Side-chain swaps in a minibinder against a DUF6915 domain-containing protein

Target, DUF6915 domain-containing protein: MAQSWKHAEASARHFGGVPEDYIAIHEWIDQFKNVVGDVTHRQYLHHSSGPWMAQEVFGRTIRNSAGKQIVVRDIAENHITEDLGWIPSPADWSACLTCKVWMGGKRNKFIGREELLKSSLPHPNKSRKEVE

Starting binder: SLEEKLKELIIIMILLFTLFGMDKSEENIFKLFFKAFVKTDGDKDKAFEILEKDYGVKPDEVEKFKALYKEAEAINNQ

The two are predicted to dock like this:
């Protein structure tokens, strides 16, 4: 309640219209709260790519009940700034997370992205022609 | 549903960053993939094709992204 609706109220104060114009966008940004159940749900969409993704889902703009076109990215960026005070990147979030061996790799023998690519693909230069 | 597929795609994005440390170029490829995924109503195979054919991502970059994606997807499904 409080989180998504409070953001919708803030959008209405900032952009005009009513909170009902904005609530779907704010609930979408907060959708992982129902999965994780604490503030770490924000890692999934409260980052610099989240507002871009919101525009792919909702369109570049919405029309509020006052007839005004509002840029969806602006709504989403306000949501993130209201929650975090800034807009971190996905890399900023991942820098705060600890990678554990059990998450899908052995840390001492963790085969990072480069080694994984070798084991998952045929030899890239032997089996693939450059397409330009 | 597209909504459920998009939730899974967003989870996979975070796994890609957490497990593999994606750089800026790979983040941009993911954003293009997200756009293609929405356009194709969640058909990831068509979305991968769009990266090369419509968005001009080089074939080797598409294949590298696909390999990372599939590993993150496999981990997500455990």
């Amino acid at each position: 309640m409080a989180q998504s609706w409070k953001h919708a109220e803030a959008s209405a104060r900032h952009f005009g219209g009513v909170p009902e114009d904005y609530i779907a966008i704010h609930e979408w940004i907060d959708q992982f709260k129902n999965v994780v159940g604490d503030v770490t749900h924000r890692q999934y969409l409260h980052h610099s790519s989240g507002p871009w993704m919101a525009q792919e889902v909702f369109g570049r703009t919405i029309r509020n009940s006052a007839g005004k076109q509002i840029v969806v990215r602006d709504i989403a960026e306000n949501h993130i700034t209201e929650d975090l005070g800034w807009i971190p990147s996905p890399a900023d979030w991942s820098a705060c997370l600890t990678c554990k061996v059990w998450m899908g790799g052995k840390r001492n023998k963790f085969i990072g992205r480069e080694e994984l690519l070798k084991s998952s693909l045929p030899h890239p230069n032997k089996s693939r022609k450059e397409v330009e | 549903s597209l909504e459920e597929k998009l939730k899974e795609l967003i989870i996979i994005m975070i796994l890609l960053f957490t497990l593999f440390g994606m750089d800026k170029s790979e983040e941009n490829i993911f954003k293009l993939f997200f756009k293609a995924f929405v356009k194709t109503d969640g058909d990831k195979d068509k979305a991968f094709e769009i990266l090369e054919k419509d968005y001009g991502v080089k074939p080797d970059e598409v294949e590298k992204f696909k390999a990372l994606y599939k590993e993150a997807e496999a981990i997500n499904n455990q």

All structures and binding effects described here were computed, and none was measured.

1. The first design paired the binder swaps p.Gly21His and p.Lys35Arg, and its predicted binding matched that of the reference, the best design so far (here, the starting binder). On helix 2, Arg35 kept lysine's packing against target Glu56 and added a salt bridge. In the preceding loop, His21 lost glycine's faint contact with target Arg113. Neither swap was kept.

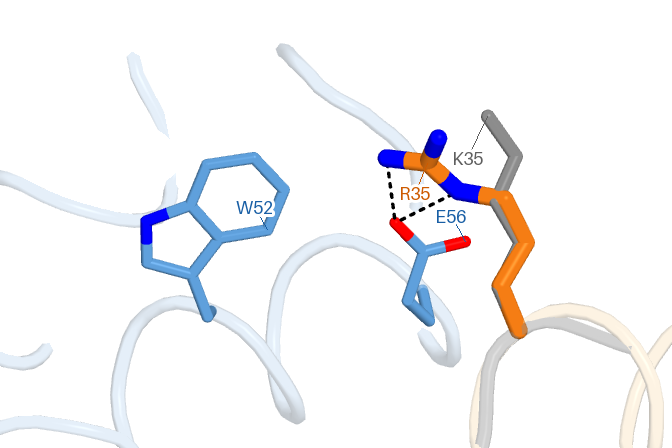
The p.Lys35Arg swap beside target Trp52 and Glu56, with the old side chain gray, the new one orange and target residues blue. Throughout, dashed lines are the polar contacts of just the one model drawn; the text goes by what most predictions agree on, which may be fewer bonds.

2. Predicted binding by the p.Ile11Trp and p.Lys31Ser design trailed the reference by a wide margin. Binder Ile11 had rested against target Phe32 and Tyr44, and Lys31 against target Ser49 and Trp52. The new binder could not be placed reliably, so crowding by tryptophan and lost packing at serine were only possible explanations. Both swaps were dropped.

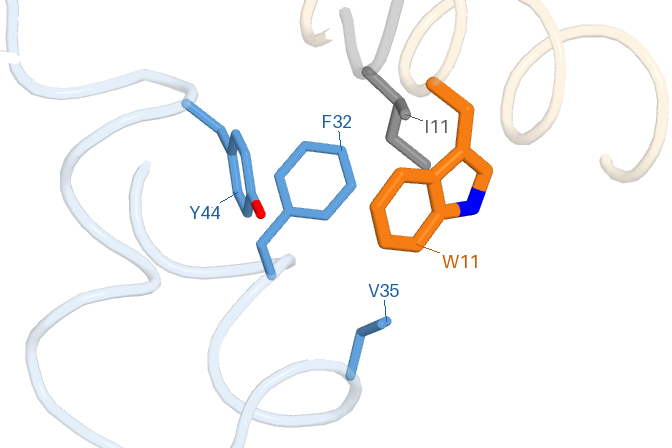
The p.Ile11Trp swap with target Phe32, Val35 and Tyr44.

3. Together, p.Ile14Met and p.Thr18Ile appeared beneficial to modelled binding. On helix 1, Met14 retained contact with target Gln43 and Tyr44 while reaching Trp93 and Ser94. Ile18 settled against target Ser94 and Leu97, which threonine had only grazed. A longer, flexible side chain and a more hydrophobic neighbor plausibly covered this patch better. This design became the reference.

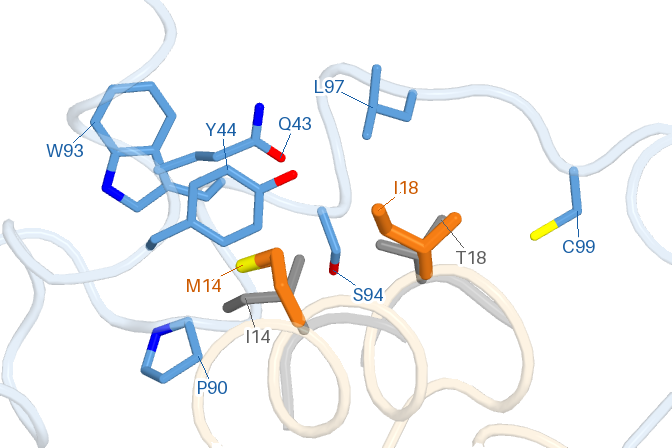
The p.Ile14Met and p.Thr18Ile swaps among target Gln43, Tyr44, Trp93, Ser94 and Leu97.

4. With p.Lys35Arg alone, the design was predicted to outperform the reference. The binder shifted, and arginine again added a salt bridge to the packing against target Glu56. That charge pairing probably supplied the gain, although the same swap had brought none in design 1, alongside p.Gly21His and in a different background. Arg35 was carried forward.

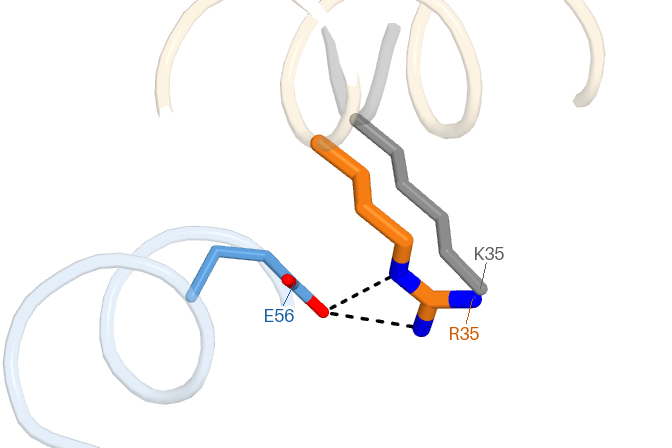
The p.Lys35Arg swap next to target Glu56.

5. Computed binding with p.Met14Asn and p.Glu27Tyr fell behind the reference. Asn14 hydrogen-bonded to target Gln43 but gave up methionine's contacts with Pro90, Trp93 and Leu97. Tyr27, on helix 2, preserved a hydrogen bond to target Ser49 but lost Pro90. The new polar bond may have been poor compensation for the nonpolar packing, and the pair was discarded.

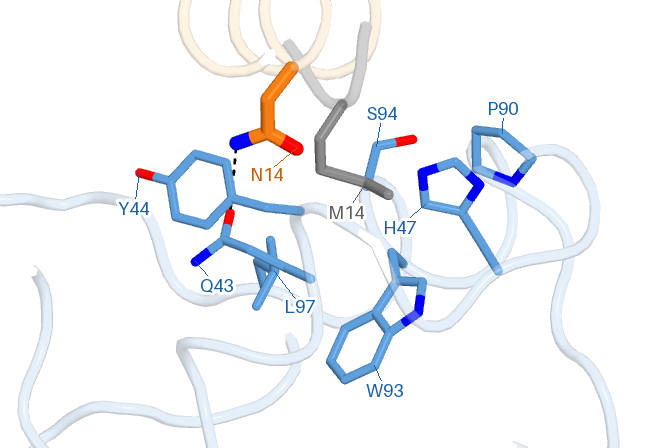
The p.Met14Asn swap with target Gln43, Tyr44, Pro90, Trp93 and Leu97.

6. The swaps p.Asp60Glu and p.Lys64Tyr appeared inconsequential for predicted binding. Both lay on helix 4, and neither position held a steady contact with the target before or after, which likely explained the indifference. The reference stayed as it was.

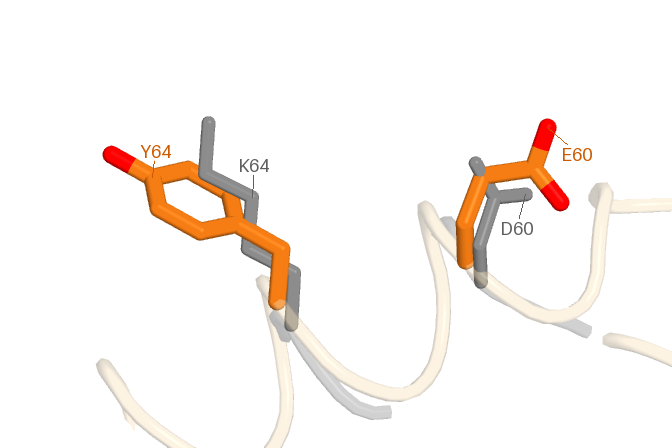
The p.Asp60Glu and p.Lys64Tyr swaps, with no target residue near enough to draw.

7. A design carrying p.Met14Phe and p.Arg35Lys underperformed the reference in the predictions. Phe14 still met target Gln43 and Tyr44 but lost Pro90, Trp93 and Leu97, suggesting that a rigid ring could not follow methionine's path. Lys35 lay against target Trp52 and Glu56 without a salt bridge. Either loss could have been responsible, and neither swap was retained.

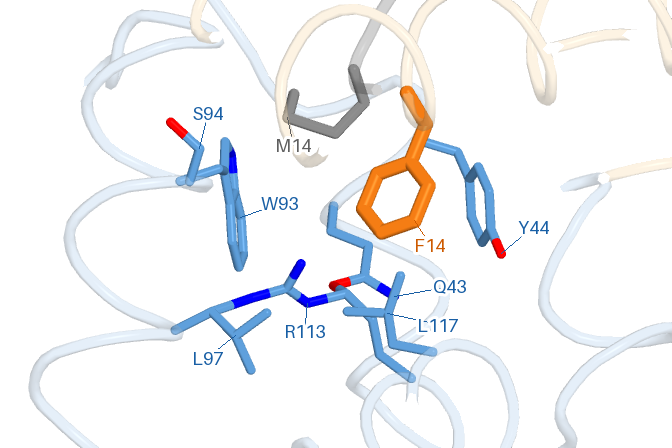
The p.Met14Phe swap near target Gln43, Tyr44, Trp93 and Leu97.

8. Modelled binding by the p.Lys64Tyr design resembled that of the reference. Where lysine had made no lasting contact, tyrosine just brushed target Arg113 and Leu117, apparently too lightly to matter. The swap was set aside.

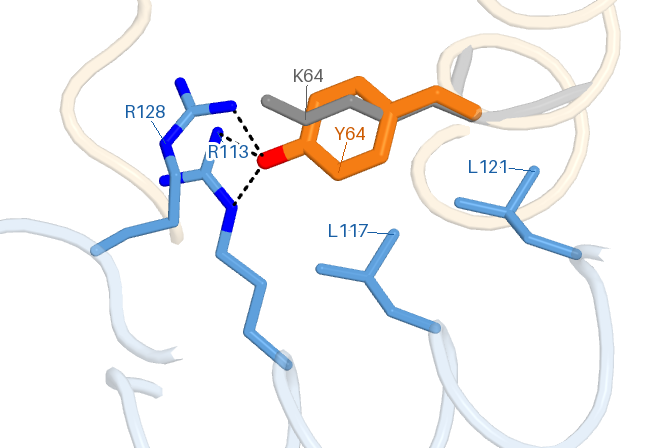
The p.Lys64Tyr swap with target Arg113, Leu117, Leu121 and Arg128.

9. The p.Phe30Leu swap appeared detrimental to computed binding. Phe30, on helix 2, had only skimmed target Met53, and leucine made no steady contact. The binder also moved: Ile10 gained target Met53, but Met13, Phe17 and Glu27 lost their packing against target His47, Ala91 and Pro90, respectively. The ring may therefore have helped position other interface residues, and it stayed.

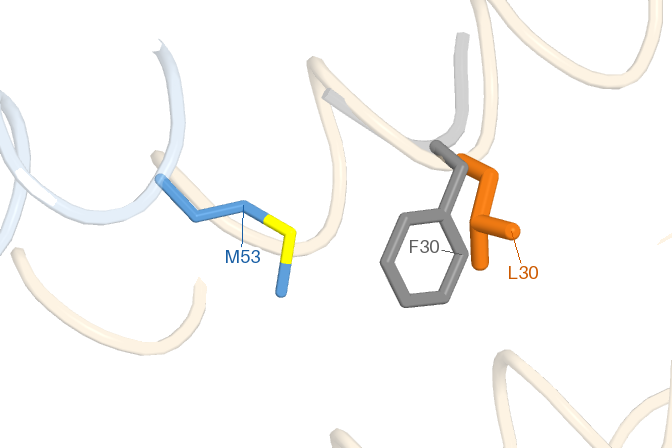
The p.Phe30Leu swap beside target Met53.

10. Combining p.Met13Tyr and p.Lys64Tyr gave a design expected to outperform the reference. On helix 1, Tyr13 kept methionine's contacts with target His47 and Met53, added Ser49 and Pro90, and hydrogen-bonded to Ser49 as binder Glu27 lost that bond. Binder Ile10 also reached target Trp28. Tyr64 made no steady contact and had been neutral alone, so the ring and hydroxyl of Tyr13 were the likelier cause. Both swaps were carried forward.

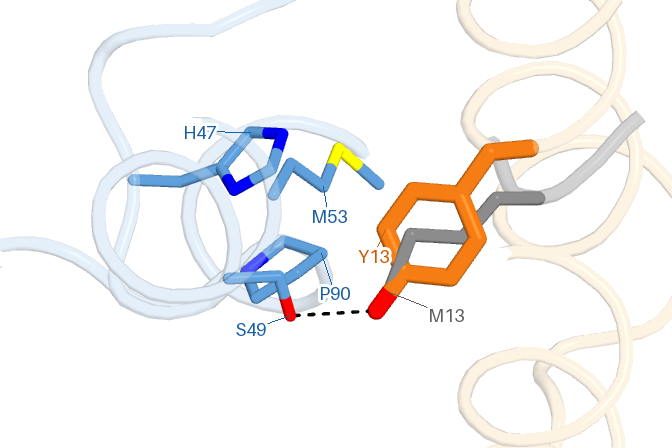
The p.Met13Tyr swap among target His47, Ser49, Met53 and Pro90.

11. With p.Ile10Thr and p.Lys31Arg, predicted binding fell far short of the reference. Thr10 remained against target Phe32, Tyr44 and Leu45 but exchanged Trp28 for Met53. Arg31 added hydrogen bonds to target Ser49 and the Ser48 backbone, while binder Phe34 lost target Trp52. Placing a hydroxyl in a largely aromatic patch may have been costly, though the swaps were not separated. Both were rejected.

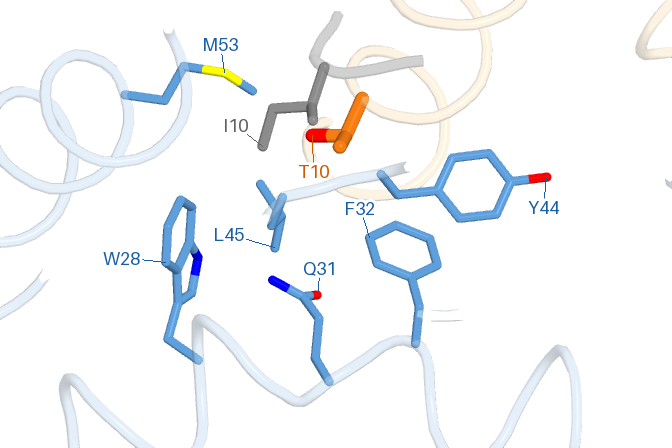
The p.Ile10Thr swap with target Trp28, Phe32, Tyr44, Leu45 and Met53.

12. The pair p.Leu6Ile and p.Glu63Asn seemed to make little difference to modelled binding. Ile6, on helix 1, firmed up leucine's glancing contact with target Val57, while position 63, on helix 4, remained unengaged. The added packing brought no evident benefit, and the reference stood.

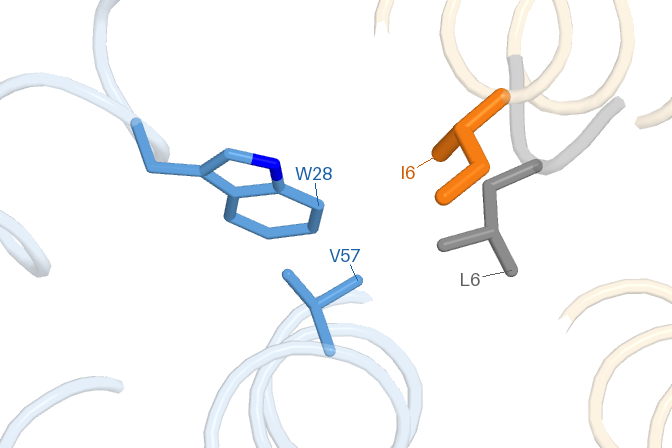
The p.Leu6Ile swap near target Trp28 and Val57.

13. The design with p.Leu19Gly and p.Leu32Ile was predicted to underperform the reference severely. Contacts explained little: binder position 19 had no steady partner either way, position 32 lost a faint touch on target Trp52, and binder Phe34 lost target Val57. Glycine and beta-branched isoleucine both favor helices less than leucine does, so the binder's own fold may have suffered. Both leucines stayed.

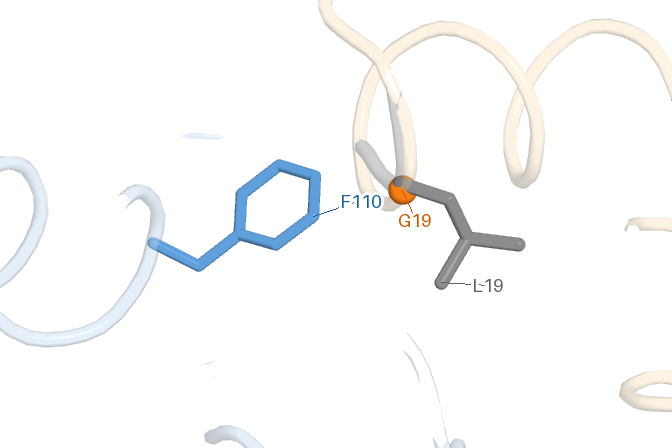
The p.Leu19Gly swap with target Phe110.

14. Computed binding by the p.Arg35Leu design lagged far behind the reference. Leucine could not form arginine's salt bridge and scarcely reached target Glu56 or Trp52. As the binder shifted, Ile18 gained target Leu97 and Phe34 lost target Val57. This single swap, which was dropped, pointed to a need for positive charge opposite Glu56.

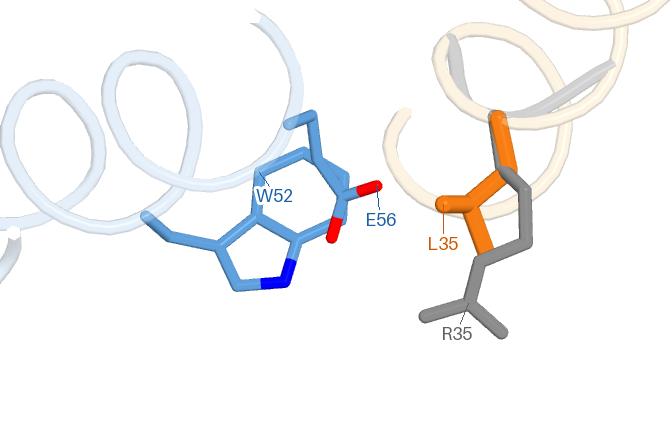
The p.Arg35Leu swap beside target Trp52 and Glu56.

15. On its own, p.Arg35Lys appeared neutral for predicted binding. This time lysine preserved both the packing and the salt bridge with target Glu56. It had lacked that bridge in the comparisons of designs 4 and 7, so forming the ion pair seemed more important than which basic residue supplied it. The reference kept arginine.

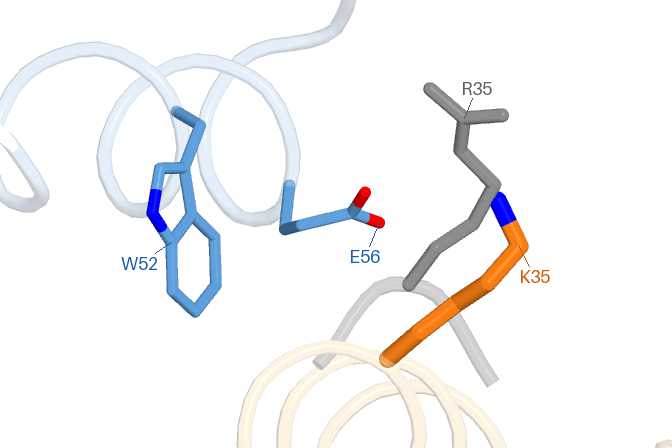
The p.Arg35Lys swap with target Trp52 and Glu56.

16. The p.Glu27Ala design was computed to match the reference. Binder Glu27 had lost its steady target contacts when Tyr13 arrived, and alanine made none, so there was presumably little to lose. A new salt bridge between binder Glu26 and target Lys126 brought no clear gain, and the swap was not adopted.

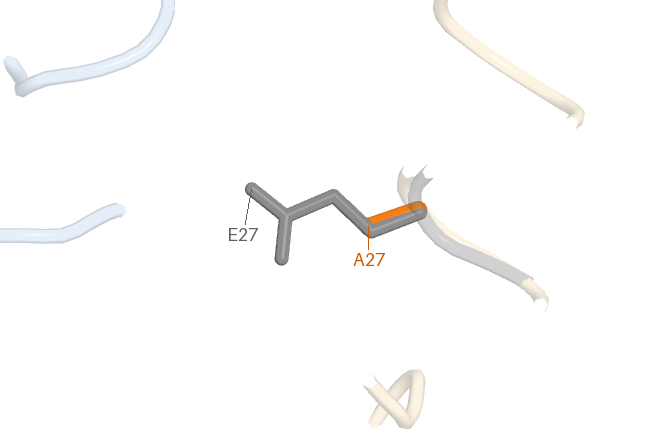
The p.Glu27Ala swap, with no target residue close enough to show.

17. Expected binding with p.Lys7Met and p.Phe17Ile stayed close to that of the reference. On helix 1, Met7 kept lysine's contacts with target Gln31 and Phe32 and added Val35. Ile17 held target Pro90 but lost Ala91, and binder Met14 lost target Ser94. These changes may have cancelled or simply been minor. Neither swap was kept.

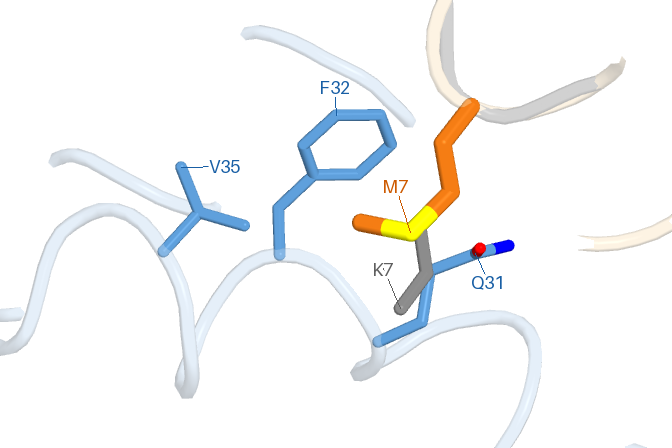
The p.Lys7Met swap near target Gln31, Phe32 and Val35.

18. Jointly, p.Ile11Met and p.Phe17His appeared favorable for predicted binding. Met11 lay against target Phe32 and Tyr44 as isoleucine had, and His17 kept target Pro90 while losing Ala91. These local contacts did not explain the gain, although the binder shifted and brought its Phe30 against target Trp52, which may have helped. Neither swap could be credited alone, and both were kept.

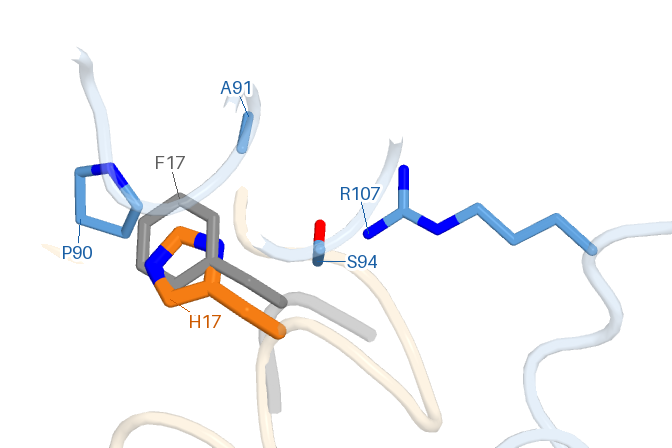
The p.Phe17His swap with target Pro90, Ala91, Ser94 and Arg107.

Design 18 was the best overall, with a confidently modelled interface and predicted binding far better than that of the starting binder. It carried p.Ile11Met, p.Met13Tyr, p.Ile14Met, p.Phe17His, p.Thr18Ile, p.Lys35Arg and p.Lys64Tyr.

Final binder: SLEEKLKELIMIYMLLHILFGMDKSEENIFKLFFRAFVKTDGDKDKAFEILEKDYGVKPDEVEYFKALYKEAEAINNQ

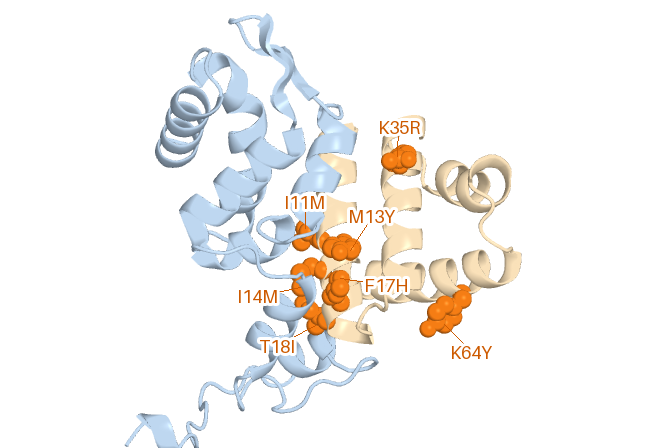
The whole final complex, with the target pale blue, the binder pale orange and side chains that differ from the start as orange spheres.

The predictions favored a largely hydrophobic face on binder helix 1. Position 10 suited a nonpolar side chain against target Trp28, Phe32, Tyr44 and Leu45. Position 13 suited tyrosine, which combined packing with a hydrogen bond to target Ser49, and position 14 suited flexible methionine, spanning target Tyr44, Pro90 and Trp93. Binder Met11, His17 and Ile18 filled out this face, though each was supported only as half of a pair. On helix 2, the favored arrangement placed Phe30, Lys31 and Phe34 against target Trp52, with a basic residue at 35 salt-bridged to target Glu56. Swaps on helix 4 mattered little.

The clearest choices for a binder to avoid were leucine at 35 or 30. Paired swaps argued less directly against threonine at 10, tryptophan at 11, asparagine or phenylalanine at 14 and glycine at 19, and left their partners at 27, 31 and 32 under suspicion too.